# Refining a minibinder against a DUF5655 protein

The target is a DUF5655 domain-containing protein from Candidatus Lokiarchaeota. Its binding site lies mostly on beta strands, where aromatic and aliphatic side chains sit among charged ones.

Target sequence: MKNKFSLEIKAEIDEIKHKIQVWKNLFDIEIELYIDGWAIFLREKNIYPRIIIIFKSYENCSYSIKSFEVHLKNYKDEEFKELYSIENIKDQKYLLNELKEVIYGKDLINNASKNYKNTFLK

Starting minibinder, 87 residues: MSKLRRLVMEEMLESEEALENFYRKFKERFGDIPEYEEFDRMMEEIRRAEDPEEKRRLIREFKRAFFDAIEEKGLEDFESFSDSFNN

Predicted structure:
């Protein structure tokens, strides 16, 4: 369970990390490994923070992207409003193309056009 | 960060099969705890449910109870990649 599986996972994550380095000045990048998948959190460094999460489910063999707007409540509590979500991406090239579009504002445009049912994750 | 971590973990566990596989692997990693008796019962209820909406509801209830309990016990940590990628 430990290192055998992690070598293949590490190689996959390292490849994706390498390709997203072009945005390292915009985001703090954190990687988490779970029992059933992995996630990469891209936390926007600047004035209007977003968190963009790409993650993989091992069972589904598929990638997902979600993005959230971060709001501070009472200085200590972060609240998260979902801006964008896409699931069941099977191909890394498609994942990275979609991630690029979200980074450049696809999530913000989609959120503005919906204008309903805004939900904060609490 | 832990709110988003939990959301991502729960998103990976939308099907009965995914949840069962995760629960089995979690028990193998963390060993026996008293709450498994109740969680085992809840998992059996999920297996027996025939109505898809009822099954989805029971899955949500399991996830809520399970993650609340492991957070309270401090068992939520499994191998974070950022903490010990190679270990």
């Amino acid at each position: 369970m430990k290192n055998k599986f992690s070598l293949e996972i590490k190689a996959e994550i390292d490849e994706i990390k390498h390709k997203i380095q072009v945005w390292k000045n915009l985001f703090d990048i954190e990687i988490e490994l779970y029992i059933d998948g992995w996630a990469i959190f891209l936390r926007e460094k600047n004035i209007y923070p977003r968190i963009i999460i790409i993650f993989k489910s091992y069972e589904n063999c598929s990638y997902s992207i979600k993005s959230f707007e971060v709001h501070l409540k009472n200085y200590k509590d972060e609240e998260f409003k979902e801006l964008y979500s896409i699931e069941n991406i099977k191909d890394q090239k498609y994942l990275l193309n979609e991630l690029k579009e979200v980074i450049y504002g696809k999530d913000l445009i989609n959120n503005a056009s919906k204008n309903y049912k805004n939900t904060f994750l609490k | 960060m832990s709110k988003l971590r939990r959301l991502v973990m729960e998103e990976m566990l939308e099907s009965e099969e995914a949840l069962e596989n995760f629960y089995r692997k979690f028990k193998e990693r963390f060993g026996d705890i008293p709450e498994y008796e109740e969680f085992d019962r809840m998992m059996e209820e999920i297996r027996r449910a025939e109505d898809p909406e009822e099954k989805r509801r029971l899955i949500r209830e399991f996830k809520r109870a399970f993650f609340d309990a492991i957070e309270e016990k401090g068992l939520e940590d499994f191998e974070s990649f950022s903490d010990s990628f190679n270990n």

The binder's first helix lays Leu4, Val8 and Met12 across a target surface that includes Ile53, Phe55 and Phe68, while its second helix and C-terminal region meet the target around Ile35. Each round edits the reference, meaning the best binder so far. All structures and outcomes are computed rather than measured, so real binding may differ.

## Round 1: E17R/F81Q

With E17R/F81Q installed, the design is predicted to be a superior binder. In helix 2, Glu17 sits near the target's Glu59, and Arg17 turns that like-charge pairing into a salt bridge. In the C-terminal loop, Gln81 gives up most of Phe81's packing against target Ile31 and Leu33. The charge reversal is the likelier benefit, though it is not tested alone. Both edits carry forward.

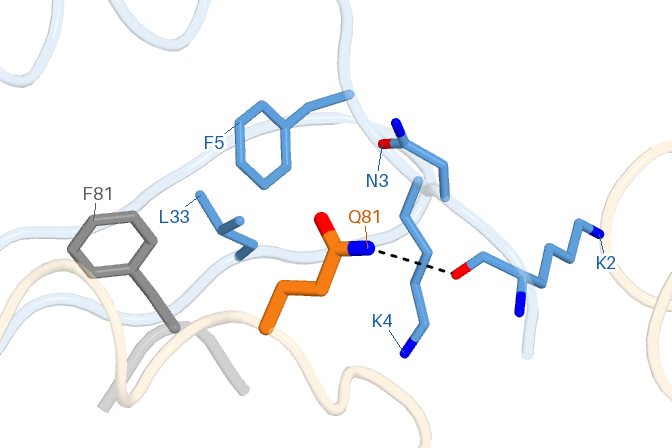
F81Q near target Lys2 and Leu33, with the old binder laid onto the new pose, the old side chain gray, the new one orange and target residues blue. The close-ups each come from a single predicted structure, whose polar contacts are dashed; the discussion ignores those that don't recur across predictions.

## Round 2: M9L/E79I/Q81F

M9L/E79I/Q81F, applied to the reference, yields a tighter binder in the prediction. Leu9 keeps methionine's contact with target Tyr34. Ile79 trades glutamate's packing for a backbone hydrogen bond with target Ile35. Where Gln81 only grazes the target, Phe81 bonds to the backbone of its Leu33 and covers Leu33, Tyr34 and Ile35. This suggests pairing along a strand edge, sheltered by nonpolar side chains. All three edits enter the reference.

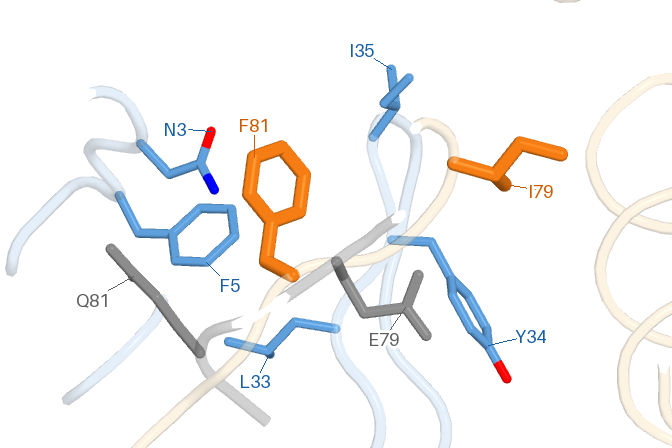
Q81F and E79I beside target Leu33, Tyr34 and Ile35, with the old binder laid onto the new pose.

## Round 3: V8N/F78M/I79V

As a variant of the reference, V8N/F78M/I79V is predicted to bind far more weakly. It cannot be placed reliably, so its contacts are unknown. In the reference, Val8 rests on target Ile53 and Phe55, a greasy surface that probably suits asparagine poorly, but the two edits in helix 5 may also contribute. The reference stays.

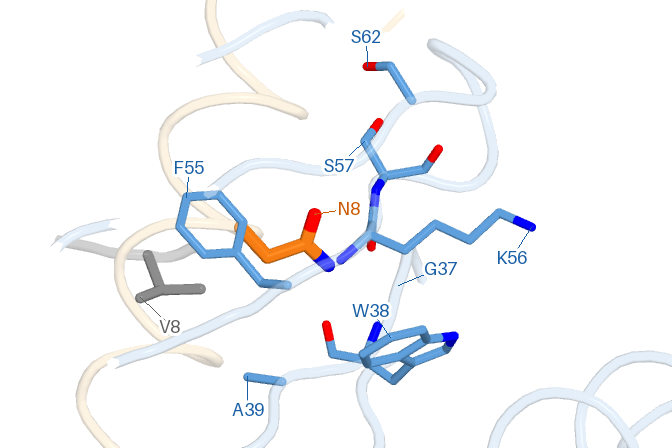
V8N near target Ala39 and Phe55, with the variant laid onto the reference pose.

## Round 4: K3N/L9T

As long as K3N/L9T is included, the binder is expected to fall far short of the reference. Asn3 loses lysine's contact with target Phe80, and Thr9 only brushes target Tyr34, which Leu9 lies against. Both small polar replacements plausibly offer these rings too little hydrocarbon surface. Neither is kept.

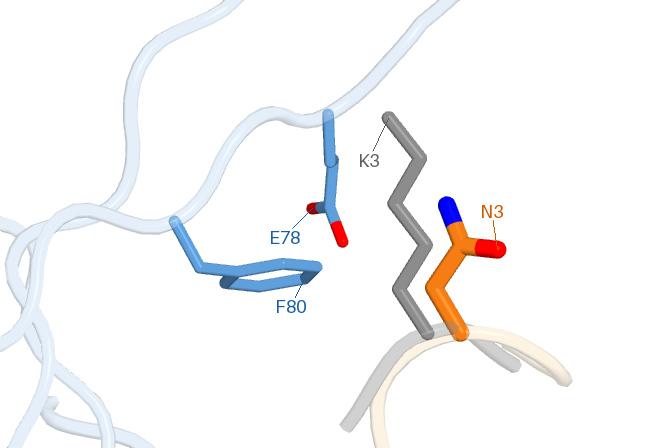
K3N beside target Glu78 and Phe80.

## Round 5: M12I/A18T/F22M

For M12I/A18T/F22M, the predicted outcome is a large loss of affinity. Ile12 reaches the same target residues as Met12. Thr18 adds hydrogen bonding to target Glu59, but the binder's Asn21 loses its own bond there. Met22 retains little of Phe22's contact with target Ile35 and Asp36. The missing ring or the branched shape of Ile12 could be responsible, and the edits are dropped.

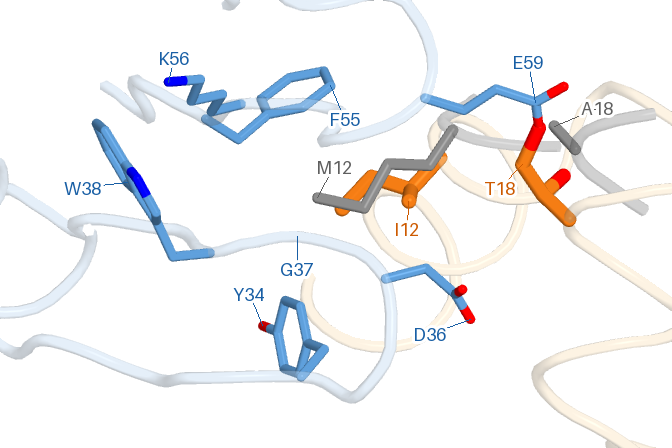
M12I and A18T with target Tyr34, Phe55 and Glu59.

## Round 6: E11K/M12F/I79M

With E11K/M12F/I79M installed, the design is modelled as a far inferior binder. Lys11 forms a salt bridge with target Glu87 but lacks Glu11's contact with target Lys66. Phe12 keeps methionine's neighbours, while Met79 loses the backbone bond to target Ile35. That loss, or the bulk of Phe12, may outweigh the new charge pair. The reference is unchanged.

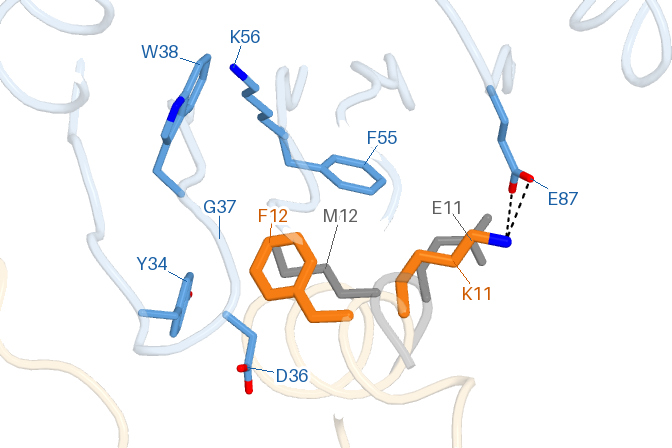
M12F and E11K among target Tyr34, Phe55 and Glu87.

## Round 7: L4Y/N21L/F22Q

Applying L4Y/N21L/F22Q yields much looser predicted binding. No dependable complex emerges, leaving only the old contacts as a guide. Leu4 nestles among target Ile51, Ile53, Phe68 and Phe80, where tyrosine may be too large. Leu21 cannot reproduce Asn21's side-chain hydrogen bonding to target Glu59, and Gln22 removes a ring from beside target Ile35. All three are discarded.

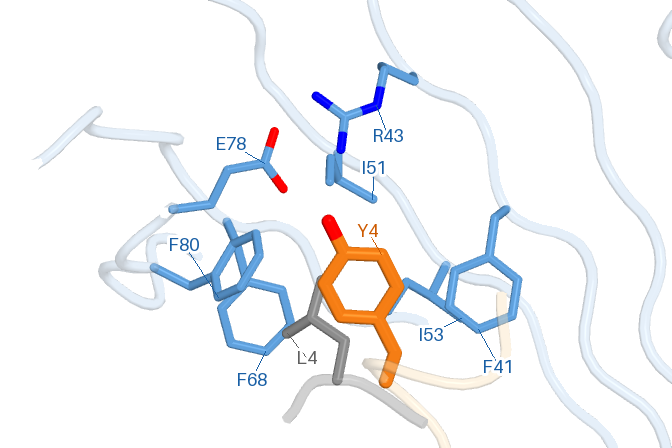
L4Y among target Ile51, Ile53, Phe68 and Phe80, with the variant laid onto the reference pose.

## Round 8: L4R/S80N

The L4R/S80N variant is computed to be a much weaker binder than the reference. Arg4 forms salt bridges with target Glu30 and Glu32, but abandons leucine's contacts with target Ile51, Ile53 and Phe68. Asn80 loses serine's contact with target Tyr34. The salt bridges apparently do not repay the lost packing, and the reference stands.

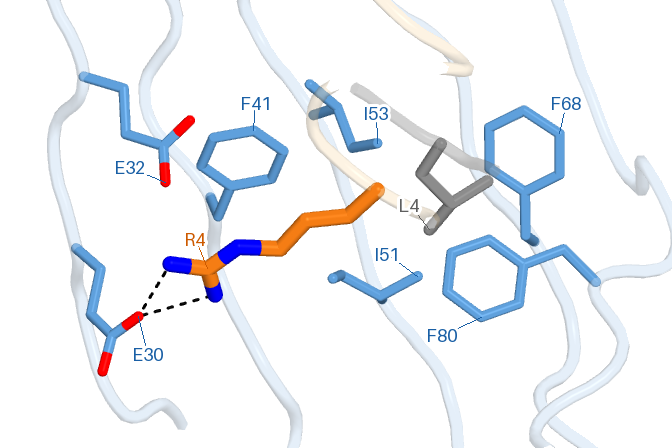
L4R with target Glu30, Glu32, Ile53 and Phe68.

## Round 9: R17Q/S80E

As long as it carries R17Q/S80E, the binder is predicted to underperform the reference. Gln17 replaces the salt bridge to target Glu59 with a neutral hydrogen bond. Glu80 gains a backbone bond to target Leu33, while the binder's Ile79 and Phe81 lose theirs, hinting at a shift along the strand. Either change could be costly, and neither is retained.

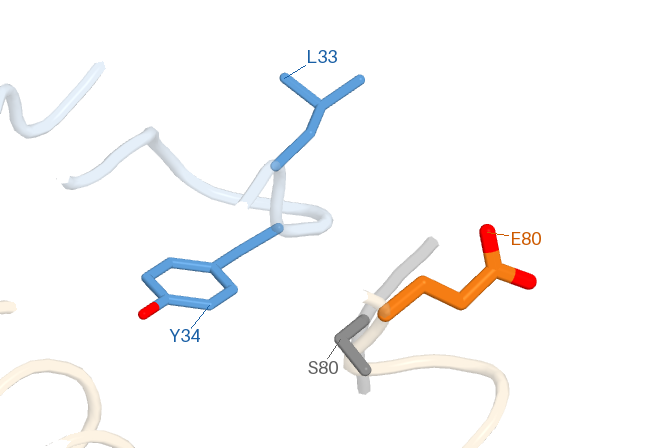
S80E beside target Leu33 and Tyr34.

## Round 10: K3V/I33L

For K3V/I33L, the predicted outcome is a gain of affinity. Val3 leans on target Phe80 as Lys3 does, and a compact, uncharged side chain may suit that ring better. Binder position 33 lies in a loop and makes no consistent target contact before or after. The contacts do not settle why the pair helps. This variant becomes the reference.

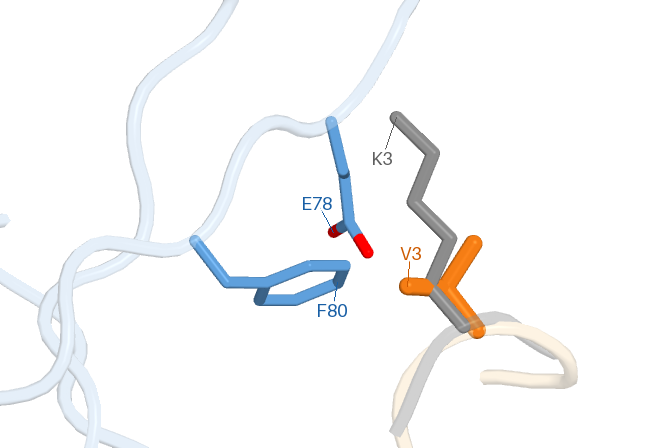
K3V beside target Glu78 and Phe80.

## Round 11: L4K/F26L

With L4K/F26L installed, the binder is expected to prove far inferior. Lys4 pairs with target Glu30, but approaches the target's positive Arg43 and loses leucine's contacts with target Ile53 and Phe68. Leu26 hardly reaches target Ile35, which Phe26 rests against. Thinner nonpolar packing is a plausible cause, and the edits are set aside.

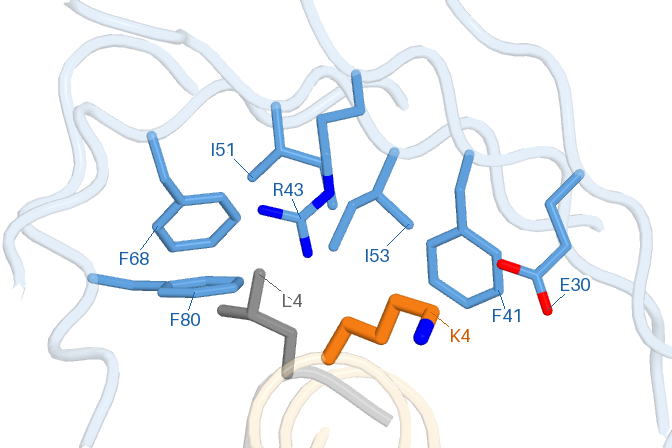
L4K with target Glu30, Arg43, Ile53 and Phe68.

## Round 12: V8L/L13K

V8L/L13K, applied to the reference, is predicted to yield a much looser binder. Its position on the target is uncertain. Val8 may fit target Ile53 and Phe55 too snugly to allow a larger side chain. The loop residue Leu13 only skims target Asp36, though lysine there could disturb the binder itself. The reference holds.

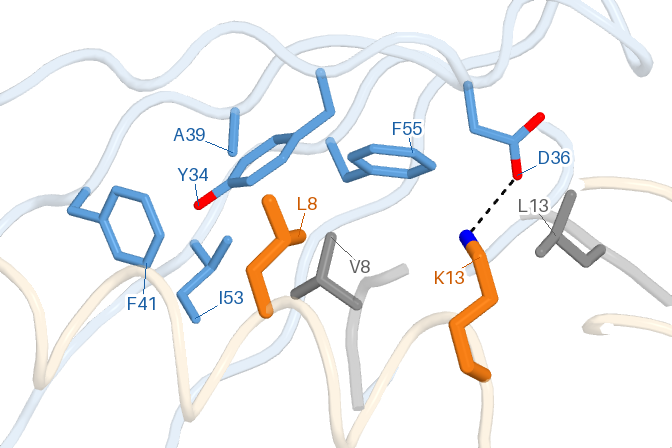
V8L and L13K near target Asp36, Ile53 and Phe55.

## Round 13: L4E/L9M/F26L

As a variant of the reference, L4E/L9M/F26L is a far weaker binder in the model. Met9 and Leu26 preserve the contacts with target Tyr34 and Ile35. Glu4 bridges to target Arg43 but nears target Glu78 and, like arginine and lysine before it, leaves target Ile53 and Phe68. Charge of either sign appears ill suited to this position. Nothing carries forward.

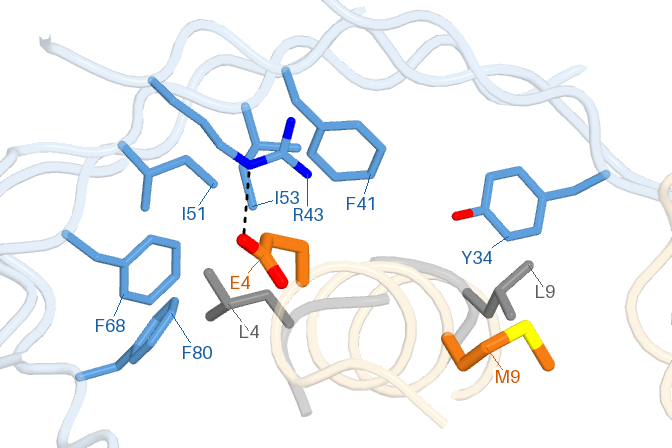
L4E and L9M with target Tyr34, Arg43, Ile53 and Phe68.

## Round 14: R17E/F81G

As long as R17E/F81G is present, predicted binding lags far behind the reference. Glu17 replaces the salt bridge to target Glu59 with like charges at close range. Gly81 keeps the backbone bond to target Leu33 but has no side chain to cover the strand. Repulsion and lost packing probably both matter, and the pair is rejected.

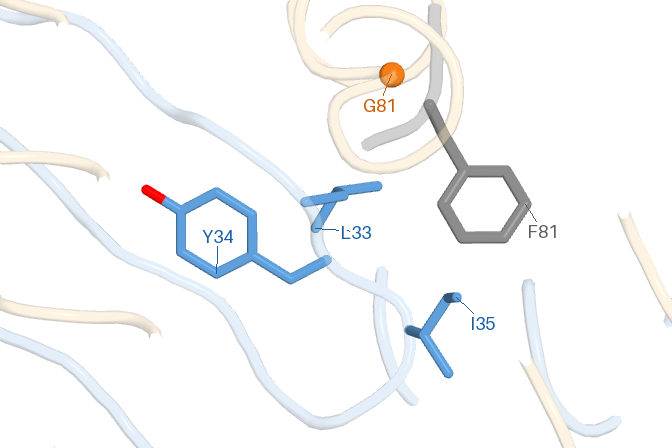
F81G beside target Leu33, Tyr34 and Ile35.

## Round 15: M1Y/R17E

For M1Y/R17E, the computed outcome is a steep loss of affinity. Unlike Met1, which has no lasting contact in the reference, Tyr1 settles against target Glu30, Phe41 and Ile51. Glu17 again faces target Glu59. Two setbacks sharing R17E point toward that repulsion, although neither isolates it. The reference remains.

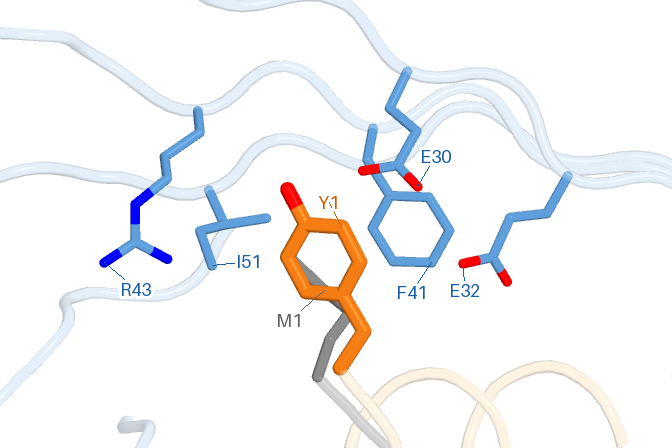
M1Y near target Glu30, Phe41 and Ile51.

## Round 16: M12Q/N87W

With M12Q/N87W installed, the design is predicted to be a much poorer binder. The model finds no trustworthy arrangement for it. In the reference, Met12 spans target Tyr34, Gly37 and Phe55, where a polar amide may be unwelcome. The terminal Asn87 only grazes target Lys17, but an effect of the bulky tryptophan cannot be excluded. Both edits are dropped.

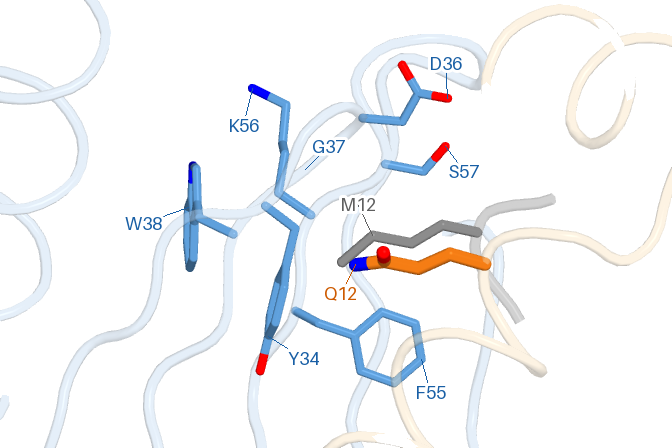
M12Q among target Tyr34, Gly37 and Phe55.

## Round 17: F22I/I79A

Applying F22I/I79A yields far looser modelled binding. The new contacts cannot be assigned with confidence. Both original residues meet target Ile35, Phe22 through packing and Ile79 through its backbone. Alanine could still form that bond, so the smaller side chains may instead undermine the packing around it. The reference is kept.

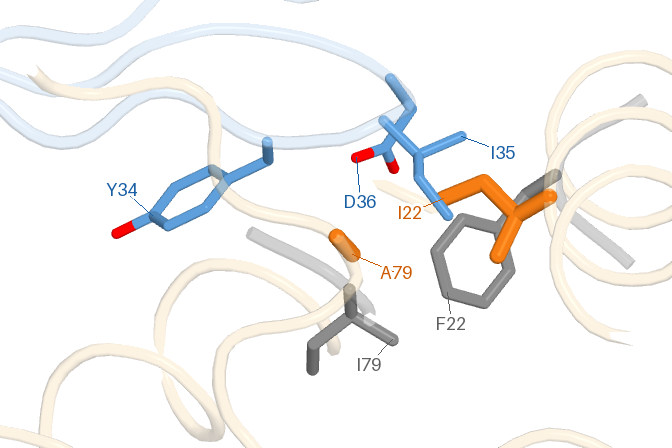
F22I and I79A around target Tyr34, Ile35 and Asp36, with the variant laid onto the reference pose.

## Round 18: M12A/F85L

The M12A/F85L variant is expected to bind much more weakly than the reference. It too lacks a reliable placement. Ala12 removes most of a side chain that reaches target Tyr34 and Phe55, while Leu85 removes the ring lying against target Lys10, Ile13 and Ile31. Either could leave a gap, and neither is adopted.

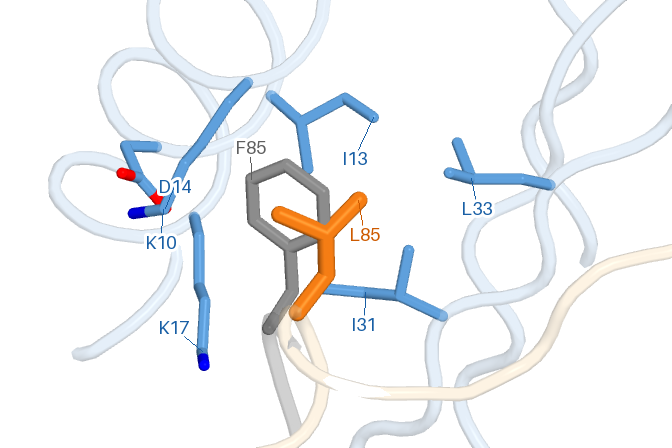
F85L near target Lys10, Ile13 and Ile31.

## What the target wants from a binder

The best design is the reference from round 10, predicted to bind far better than the start. It carries K3V/M9L/E17R/I33L/E79I, with Phe81 restored in round 2.

Final sequence: MSVLRRLVLEEMLESERALENFYRKFKERFGDLPEYEEFDRMMEEIRRAEDPEEKRRLIREFKRAFFDAIEEKGLEDFISFSDSFNN

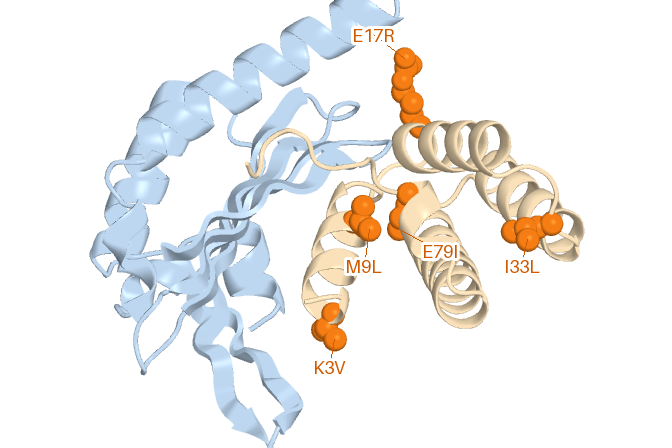
The final complex, with the target pale blue, the binder pale orange and side chains that differ from the start as orange spheres.

Because every round combines edits, preferences at single positions are inferences. On helix 1, the predictions favor nonpolar side chains of closely matched size: Leu4 among target Ile51, Ile53, Phe68 and Phe80, Val8 against target Ile53 and Phe55, and flexible Met12 between target Tyr34 and Phe55. The binder's Val3 and Leu9 flank this core.

On helix 2, they favor a positive Arg17 and a hydrogen-bonding Asn21 facing target Glu59, with aromatic Phe22 and Phe26 against target Ile35. Near the C-terminus, they favor Ile79 and Phe81 bonded to the backbone of target Ile35 and Leu33, with the rings of binder Phe81 and Phe85 covering nearby nonpolar surface.

The predictions disfavor charge or extra bulk at binder position 4, changes of shape or polarity at 8 and 12, an acid at 17, loss of the ring at 22, and disruption of the backbone pairing. New salt bridges that come at the expense of core packing are not favored.